# Side-chain replacements in a nanobody designed against a DUF4387 protein

The target was a bacterial DUF4387 domain-containing protein.

Target sequence: MKYKLIDVASVIRSKNSGPYELTFDVIFKDFDMYNKVKAAKAIDEKAFCRLYNIPESDIIKLVYFDPAKAVKVTIVRPIPSGALGETDVYGAQQHAPLMKYEFEL

Starting nanobody, numbered sequentially rather than by an antibody scheme: QVQLVESGGGLVQAGGSLRLSCAASGITDSIDVLGWYRQAPGKERELVAGILLDFGILYYADSVKGRFTISRDNAKNTVYLQMNSLKPEDTAVYYCAAITILPSDKDYWGQGTQVTVSS

In silico complex, binder last:
């Protein structure tokens, strides 16, 4: 069955976690969907690489945190926070591709 | 060094309230969670409530949801657990915890504060 991440997540957020790093949190609405997503690895390094057009070497961490029904992902960003040309200094707008993510279970 | 000091435990009758405090110092950017765990005699340490620090997101064990409230005073680096409608099964040693979600397993714990709920 096909799902949209925005329909099953209660939180999809991004922020800068350093001058060269972006962190994303995805919090699921319930444990049933969270456990299915975790078991299928429906959010994994390859999915992020496709969504953000980055190599796997740019995935710093991707972890499932059961108590919060959360997936935390940290990636290398190409333009450091505060650099010339940066339009999202706090990294708060970088979750837009993830909002459109769809997956099958 | 990360240091966690709990206070506010004690004896209370069922239906009563307590507020636990955790003074946290030395918190580094590698710490992902500040929260509370508890351990009753003969049982495993279990989650009570936590704060995902990156976004300030709160989470609770089902057994305490609606009765307990976790909060943080960022100016004082203090985490609170407001415990209302206490039950005898809430009796435990309560531990403040600073958790790293990374595989390093470097978690930090306070010494604990006893909470006893009499029937």
């Amino acid at each position: 069955m096909k799902y949209k991440l925005i329909d099953v997540a209660s939180v999809i957020r991004s922020k800068n976690s350093g001058p060269y790093e972006l962190t994303f949190d995805v919090i699921f609405k319930d444990f049933d969907m969270y456990n299915k997503v975790k078991a299928a690895k429906a959010i994994d390094e390859k999915a992020f690489c496709r969504l953000y057009n980055i190599p796997e070497s740019d995935i710093i961490k991707l972890v499932y945190f059961d108590p919060a029904k959360a997936v935390k992902v940290t990636i290398v960003r190409p333009i450091p926070s505060g650099a010339l040309g940066e339009t999202d200094v706090y990294g708060a707008q970088q979750h837009a591709p993830l909002m459109k993510y769809e997956f099958e279970l | 060094q990360v240091q966690l000091v709990e206070s506010g435990g004690g004896l209370v009758q069922a239906g009563g309230s307590l507020r636990l405090s955790c003074a946290a110092s030395g918190i580094t950017d590698s710490i992902d969670v500040l929260g509370w765990y508890r351990q009753a005699p003969g049982k495993e340490r279990e989650l009570v409530a936590g704060i995902l620090l990156d976004f300030g997101i709160l989470y609770y064990a089902d057994s305490v949801k609606g009765r307990f409230t976790i909060s943080r005073d960022n100016a004082k680096n203090t985490v609170y657990l407001q415990m209302n409608s206490l039950k005898p099964e809430d009796t435990a040693v309560y531990y403040c915890a600073a958790i790293t979600i990374l595989p390093s397993d470097k978690d930090y714990w306070g010494q604990g504060t006893q909470v006893t709920v009499s029937s």

All structures and effects on binding described here came from computational prediction, not from laboratory measurement.

## Round 1: phenylalanine 55 to tryptophan

Replacing phenylalanine 55 with tryptophan, in the binder's CDR2 loop, likely left complex formation unaffected. The starting design had no reliably modeled position on the target. In the variant, Trp55 lay against the target's Arg13, Lys15 and Asp25 and formed a hydrogen bond with Asp25. These contacts brought no evident advantage, and the starting design was retained.

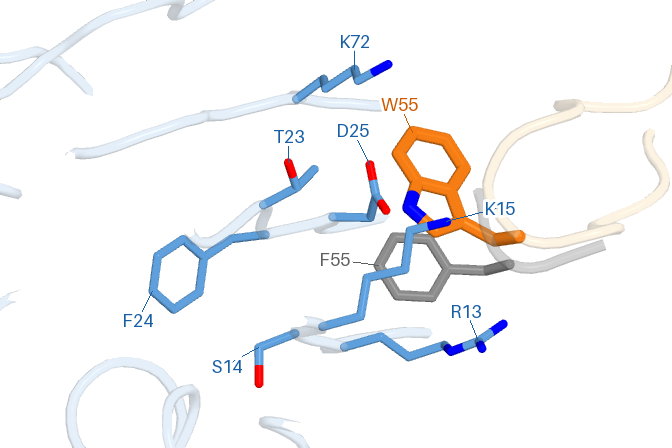
Phenylalanine 55 to tryptophan near target Arg13, Lys15 and Asp25, with the old side chain in gray, the new one in orange and target residues in blue. The close-ups each come from a single predicted structure, whose polar contacts are dashed; the discussion ignores those that don't recur across predictions.

## Round 2: proline 103 to tyrosine

The modeled complex suggested that proline 103 to tyrosine, in CDR3, greatly tightened binding relative to the starting design. Tyr103 rested against the target's Lys61, where an aromatic ring can cover the hydrocarbon portion of the lysine side chain. Removing proline may also have freed the loop to adopt a better shape, although the uncertain starting structure prevented a direct comparison. This variant became the best design so far.

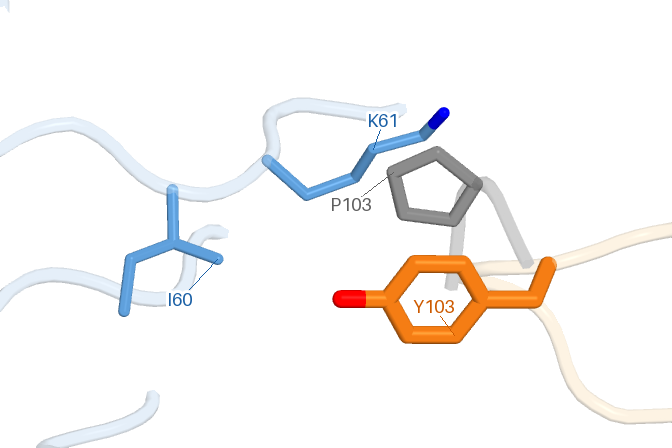
Proline 103 to tyrosine beside target Ile60 and Lys61, with the old binder superimposed on the new pose.

## Round 3: phenylalanine 55 to tyrosine

Predicted binding by the phenylalanine 55 to tyrosine variant resembled that of the best design so far. Either ring covered the target's Val11, Arg13, Asp25 and Ile27, and the tyrosine hydroxyl added a hydrogen bond to Asp25. However, the binder's neighboring Asp54 lost its contact and salt bridge with target Arg13 and approached the like-charged Asp25. The gain and the losses may have canceled, and Phe55 was kept.

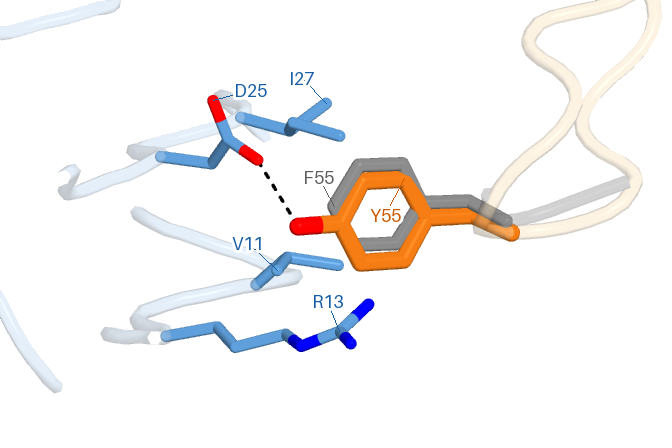
Phenylalanine 55 to tyrosine among target Val11, Arg13, Asp25 and Ile27.

## Round 4: leucine 58 to proline

With leucine 58 changed to proline in CDR2, the binder was predicted to attach more firmly. Neither residue made a persistent contact with the target. Nearby, the binder's Leu52 gained contact with target Ala68, while its Ile57 lost contact with target Ile27. Proline restricts the backbone, so the benefit may have come from a change in the shape or rigidity of the loop. Pro58 was carried forward with Tyr103 in the new best design so far.

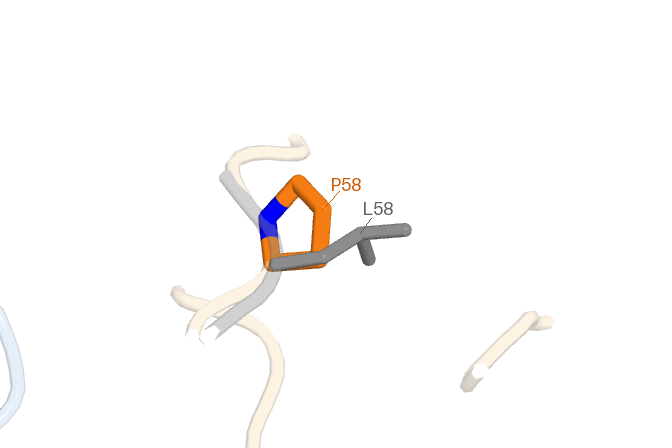
Leucine 58 to proline, with no target residue close enough to be drawn.

## Round 5: aspartate 54 to tyrosine

The form with aspartate 54 changed to tyrosine was predicted to grip the target less tightly. In CDR2, Asp54 had lain against the target's Arg13 and formed salt bridges with Arg13 and Lys15. Tyr54 touched Lys15 but offered no negative charge to this basic patch. The lost charge pairing probably accounted for the decline, and the replacement was discarded.

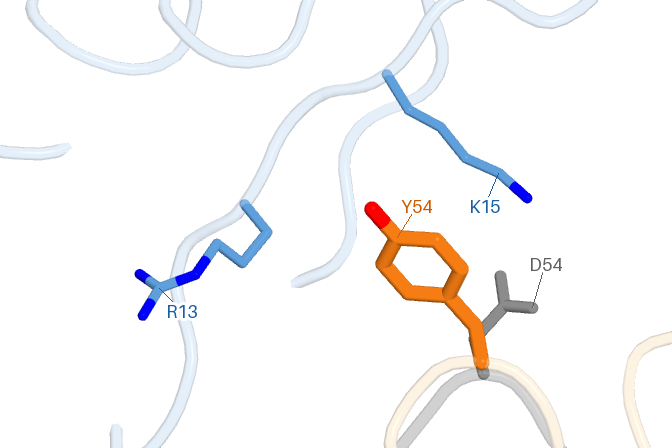
Aspartate 54 to tyrosine beside target Arg13 and Lys15.

## Round 6: phenylalanine 55 to tyrosine

Phenylalanine 55 to tyrosine, now in the design containing Pro58, likely had no appreciable effect on complex formation. As in round 3, the ring stayed on the target's Val11, Arg13, Asp25 and Ile27 and gained a hydrogen bond to Asp25. The binder's Asp54 again parted from Arg13 and came near Asp25. The same apparent trade thus persisted with Pro58 present, and Phe55 remained.

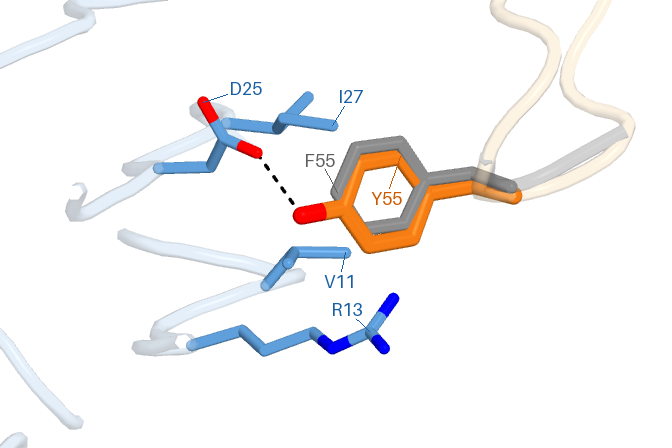
Phenylalanine 55 to tyrosine with target Val11, Arg13, Asp25 and Ile27.

## Round 7: leucine 52 to phenylalanine

The modeled complex indicated that leucine 52 to phenylalanine, in CDR2, greatly loosened binding relative to the best design so far. Both side chains touched the target's Ala68, but the surrounding contacts changed. The binder's Asp54 lost its salt bridges with target Arg13 and Lys15, paired with Lys72 instead and approached the acidic Asp25. Binder Ile57 gained contact with target Val11. The larger ring appeared to displace the loop from its favorable arrangement, and Leu52 was kept.

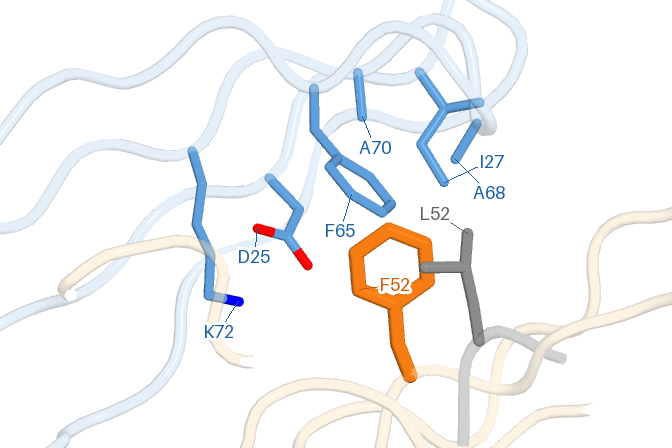
Leucine 52 to phenylalanine near target Ile27, Phe65 and Ala68.

## Round 8: serine 104 to proline

Computed binding by the serine 104 to proline variant was comparable to that of the best design so far. This CDR3 position had no lasting contact with the target before or after the replacement. Unlike at position 58, the backbone restraint of proline offered no apparent benefit, and the replacement was not adopted.

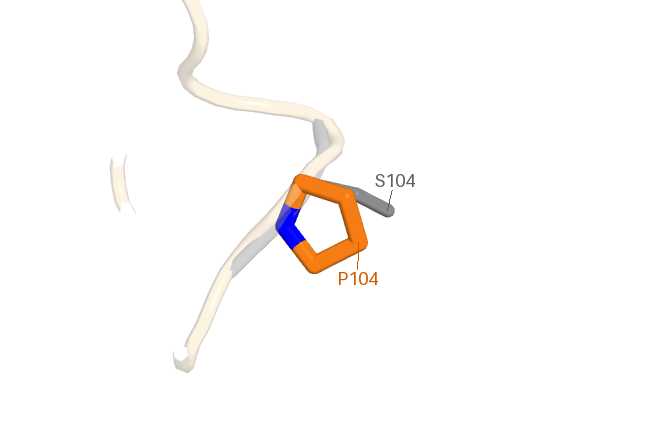
Serine 104 to proline, with no target residue near enough to be shown.

## Round 9: isoleucine 101 to tryptophan

Carrying isoleucine 101 to tryptophan in CDR3, the binder was expected to attach far less firmly. Ile101 had nestled against the target's Val63, Phe65 and Lys72. Trp101 retained Phe65 and Lys72 and reached Ala70, but lost Val63. Other binder residues also lost packing: Asp32 against target Lys72, Val33 against Phe65, and Leu102 against Val63. The indole was probably too bulky for this hydrophobic site and held its neighbors away from the surface. Ile101 was retained.

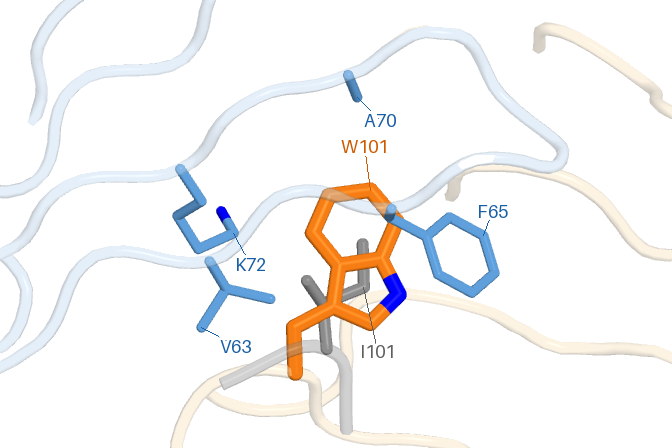
Isoleucine 101 to tryptophan among target Val63, Phe65, Ala70 and Lys72.

## Round 10: aspartate 105 to glutamate

The form with aspartate 105 changed to glutamate gripped the target about as tightly in the prediction. The replacement lengthened a CDR3 side chain while preserving its charge. Neither acid engaged the target consistently, which was in keeping with the neutral result. Asp105 stayed in place.

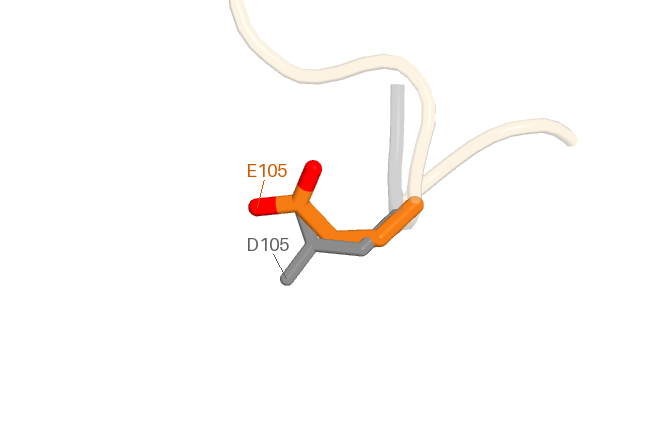
Aspartate 105 to glutamate, with no target residue within drawing distance.

## Round 11: leucine 102 to tyrosine

Leucine 102 to tyrosine, in CDR3, likely disfavored complex formation to a large degree. Leu102 had sat against the target's Lys61, Val63 and Lys72. Tyr102 preserved these contacts and hydrogen-bonded to the side chain and backbone of target Thr74. Elsewhere, however, the salt bridges from binder Asp32 to target Lys72 and from binder Asp54 to target Arg13 disappeared.

Asp54 moved against target Lys15 and close to Asp25, and binder Leu52 met target Ile27. Accommodating the longer ring seemed to shift the binder at a cost that the local hydrogen bonds could not repay. The replacement was dropped.

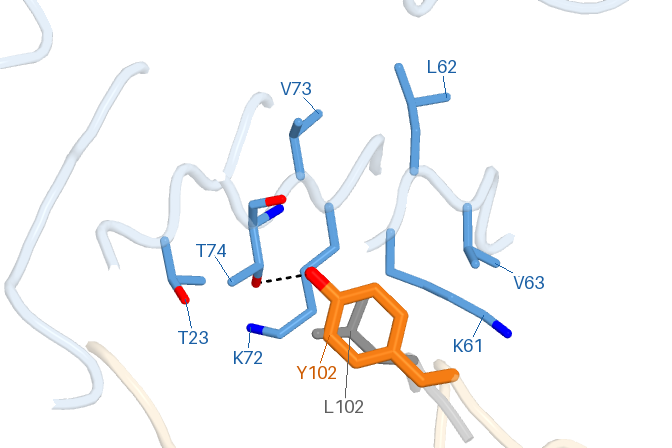
Leucine 102 to tyrosine near target Lys61, Val63, Lys72 and Thr74.

## Round 12: threonine 100 to histidine

The modeled complex suggested that threonine 100 to histidine did not change binding relative to the best design so far. Although flanked in CDR3 by the interface residues Ile99 and Ile101, position 100 made no sustained target contact with either side chain. It apparently had room for the larger ring without gaining from it, and Thr100 was kept.

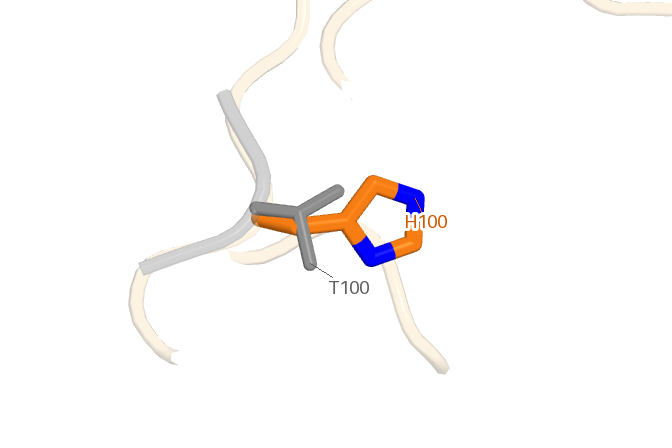
Threonine 100 to histidine, with no target residue close enough to appear.

## Round 13: valine 33 to lysine

Predicted binding by the valine 33 to lysine variant trailed that of the best design so far. Like Val33, the lysine in CDR1 touched the target's Phe65. However, binder Ile101 lost contact with target Val63 and Phe65, and binder Asp32 no longer lay against target Lys72. A long, charged side chain probably disturbed the compact hydrophobic cluster around Phe65. Val33 was retained.

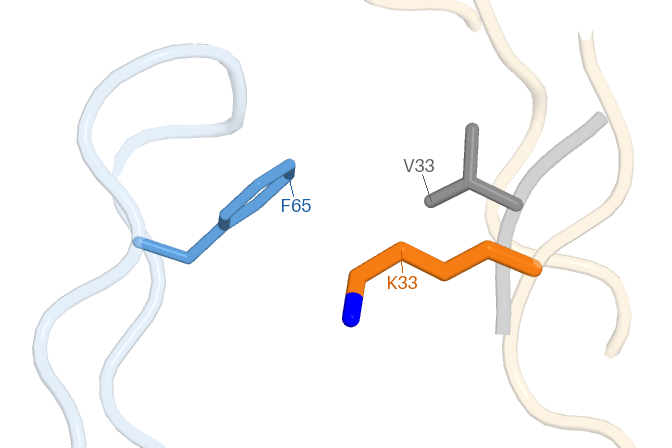
Valine 33 to lysine beside target Phe65.

## Round 14: leucine 102 to serine

With leucine 102 changed to serine, the binder was predicted to attach much less firmly. Ser102 only grazed the target's Thr23, Lys61, Lys72 and Thr74, and the contact with Val63 was gone. Binder Tyr103 left target Lys61 and formed hydrogen bonds with Ser17 and Glu21, while binder Asp54 lost its packing against target Arg13. Serine was probably too small to fill the site and support the adjacent tyrosine. The replacement was not carried forward.

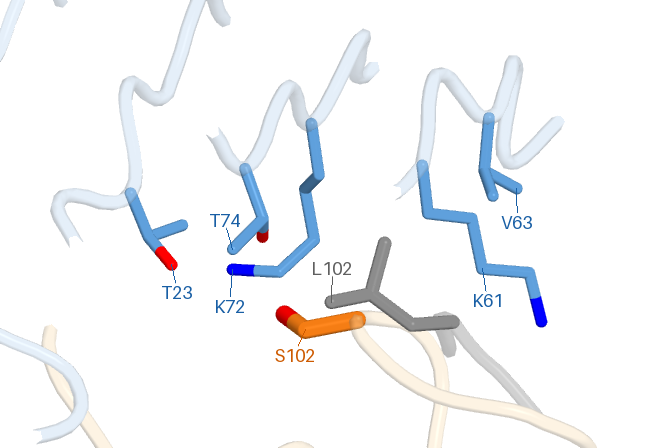
Leucine 102 to serine near target Thr23, Lys61, Val63, Lys72 and Thr74.

## Round 15: aspartate 32 to glutamate

The form with aspartate 32 changed to glutamate had a far weaker predicted grip on the target. Asp32, in CDR1, had lain against the target's Lys72 and formed a salt bridge with it, whereas Glu32 scarcely touched that lysine. Binder Asp54 abandoned target Arg13, paired with Lys72 and formed a backbone hydrogen bond to Lys15. Binder Phe55 lost target Val11, and binder Leu52 gained target Phe65. Because the charge was unchanged, the extra length probably spoiled the geometry of the original pairing. Asp32 was kept.

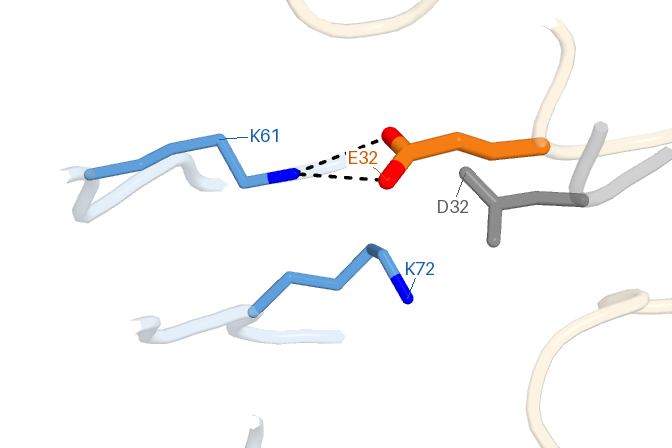
Aspartate 32 to glutamate near target Lys61 and Lys72.

## Round 16: aspartate 54 to valine

Aspartate 54 to valine likely hindered complex formation severely. Val54 still touched the target's Arg13 but could not form salt bridges with Arg13 or Lys15. The adjacent binder residue, Phe55, also lost contact with target Asp25 and Ile27, which may explain why the decline exceeded that in round 5. Together, the tyrosine and valine variants pointed to a need for negative charge here, and Asp54 remained.

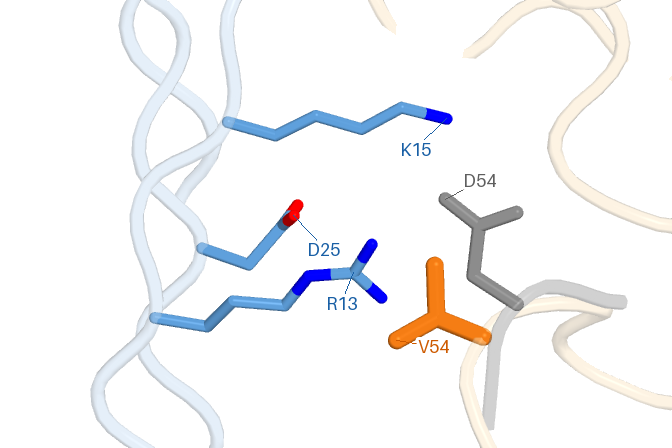
Aspartate 54 to valine beside target Arg13, Lys15 and Asp25.

## Round 17: aspartate 32 to asparagine

The modeled complex implied that aspartate 32 to asparagine loosened binding relative to the best design so far. Asn32, similar in size to aspartate but uncharged, formed no salt bridge and only brushed the target's Lys72. Binder Asp54 also lost its contact and salt bridge with target Arg13. Taken with the glutamate variant, this suggested that position 32 needed both a negative charge and a short side chain. The replacement was discarded.

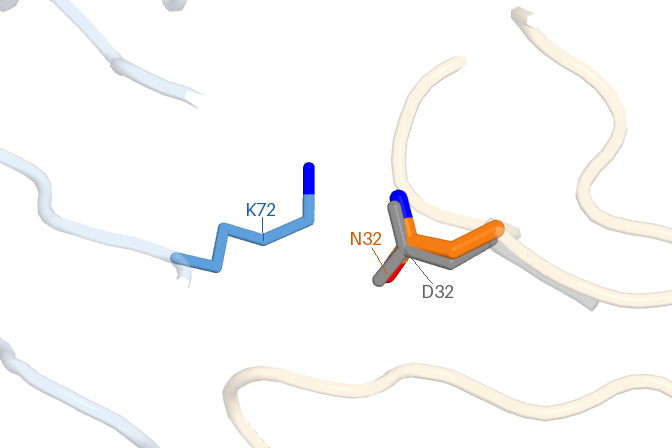
Aspartate 32 to asparagine beside target Lys72.

## Round 18: leucine 102 to glutamate

Computed binding by the leucine 102 to glutamate variant was similar to that of the best design so far. Glu102 stayed against the target's Lys61 and Lys72 and exchanged the Val63 contact for a hydrogen bond to Thr74. Its acidic group may have suited the nearby lysines, although no salt bridge appeared. Given the results for tyrosine and serine, intermediate size seemed to matter more here than hydrophobicity. Leu102 was kept.

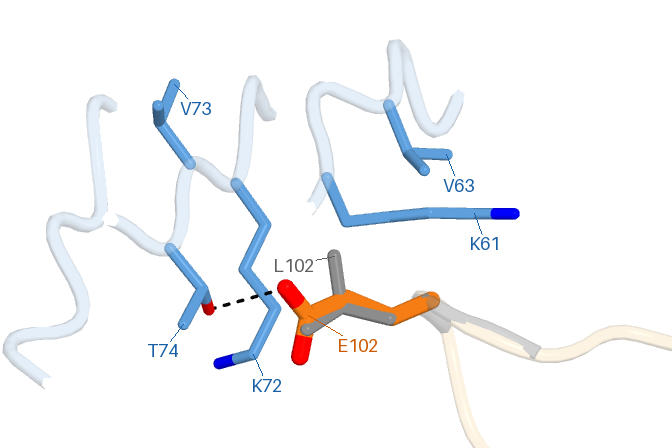
Leucine 102 to glutamate among target Lys61, Val63, Lys72 and Thr74.

## Final design

The best design overall was the one from round 4, combining proline 103 to tyrosine with leucine 58 to proline. It was predicted to bind far better than the starting nanobody, although its interface was modeled with only moderate confidence.

Final sequence: QVQLVESGGGLVQAGGSLRLSCAASGITDSIDVLGWYRQAPGKERELVAGILLDFGIPYYADSVKGRFTISRDNAKNTVYLQMNSLKPEDTAVYYCAAITILYSDKDYWGQGTQVTVSS

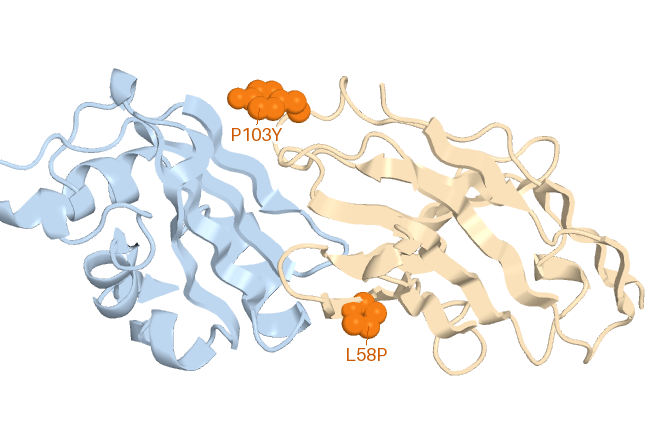
The whole final complex, with the target in pale blue, the binder in pale orange and the side chains that differ from the start as orange spheres.

## What the predictions favored against this target

The predictions favored compact hydrophobic side chains around the target's Val63, Phe65 and Ala68, supplied by the binder's Val33, Leu52 and Ile101. Binder Leu47, Tyr59 and Ile99 completed the coverage of target Phe65, Pro67 and Ala68 but were never varied. The target's basic residues were best met by aspartates, with binder Asp32 facing Lys72 and binder Asp54 facing Arg13 and Lys15.

Binder position 55 accepted phenylalanine or tyrosine over target Val11, Arg13, Asp25 and Ile27. Position 102 suited a medium-sized side chain, leucine or glutamate, against target Lys61 and Lys72. Tyrosine at 103, resting on Lys61, gave the largest predicted gain, and proline at 58 appeared to help indirectly. The replacements tried at the noncontacting positions 100, 104 and 105 made little difference.

The predictions argued against bulky rings at 52, 101 and 102, a very small residue at 102, lysine at 33, a longer acid at 32, and loss of charge at 32 or 54. They favored preserving the existing fit and salt bridges over adding hydrogen bonds at their expense.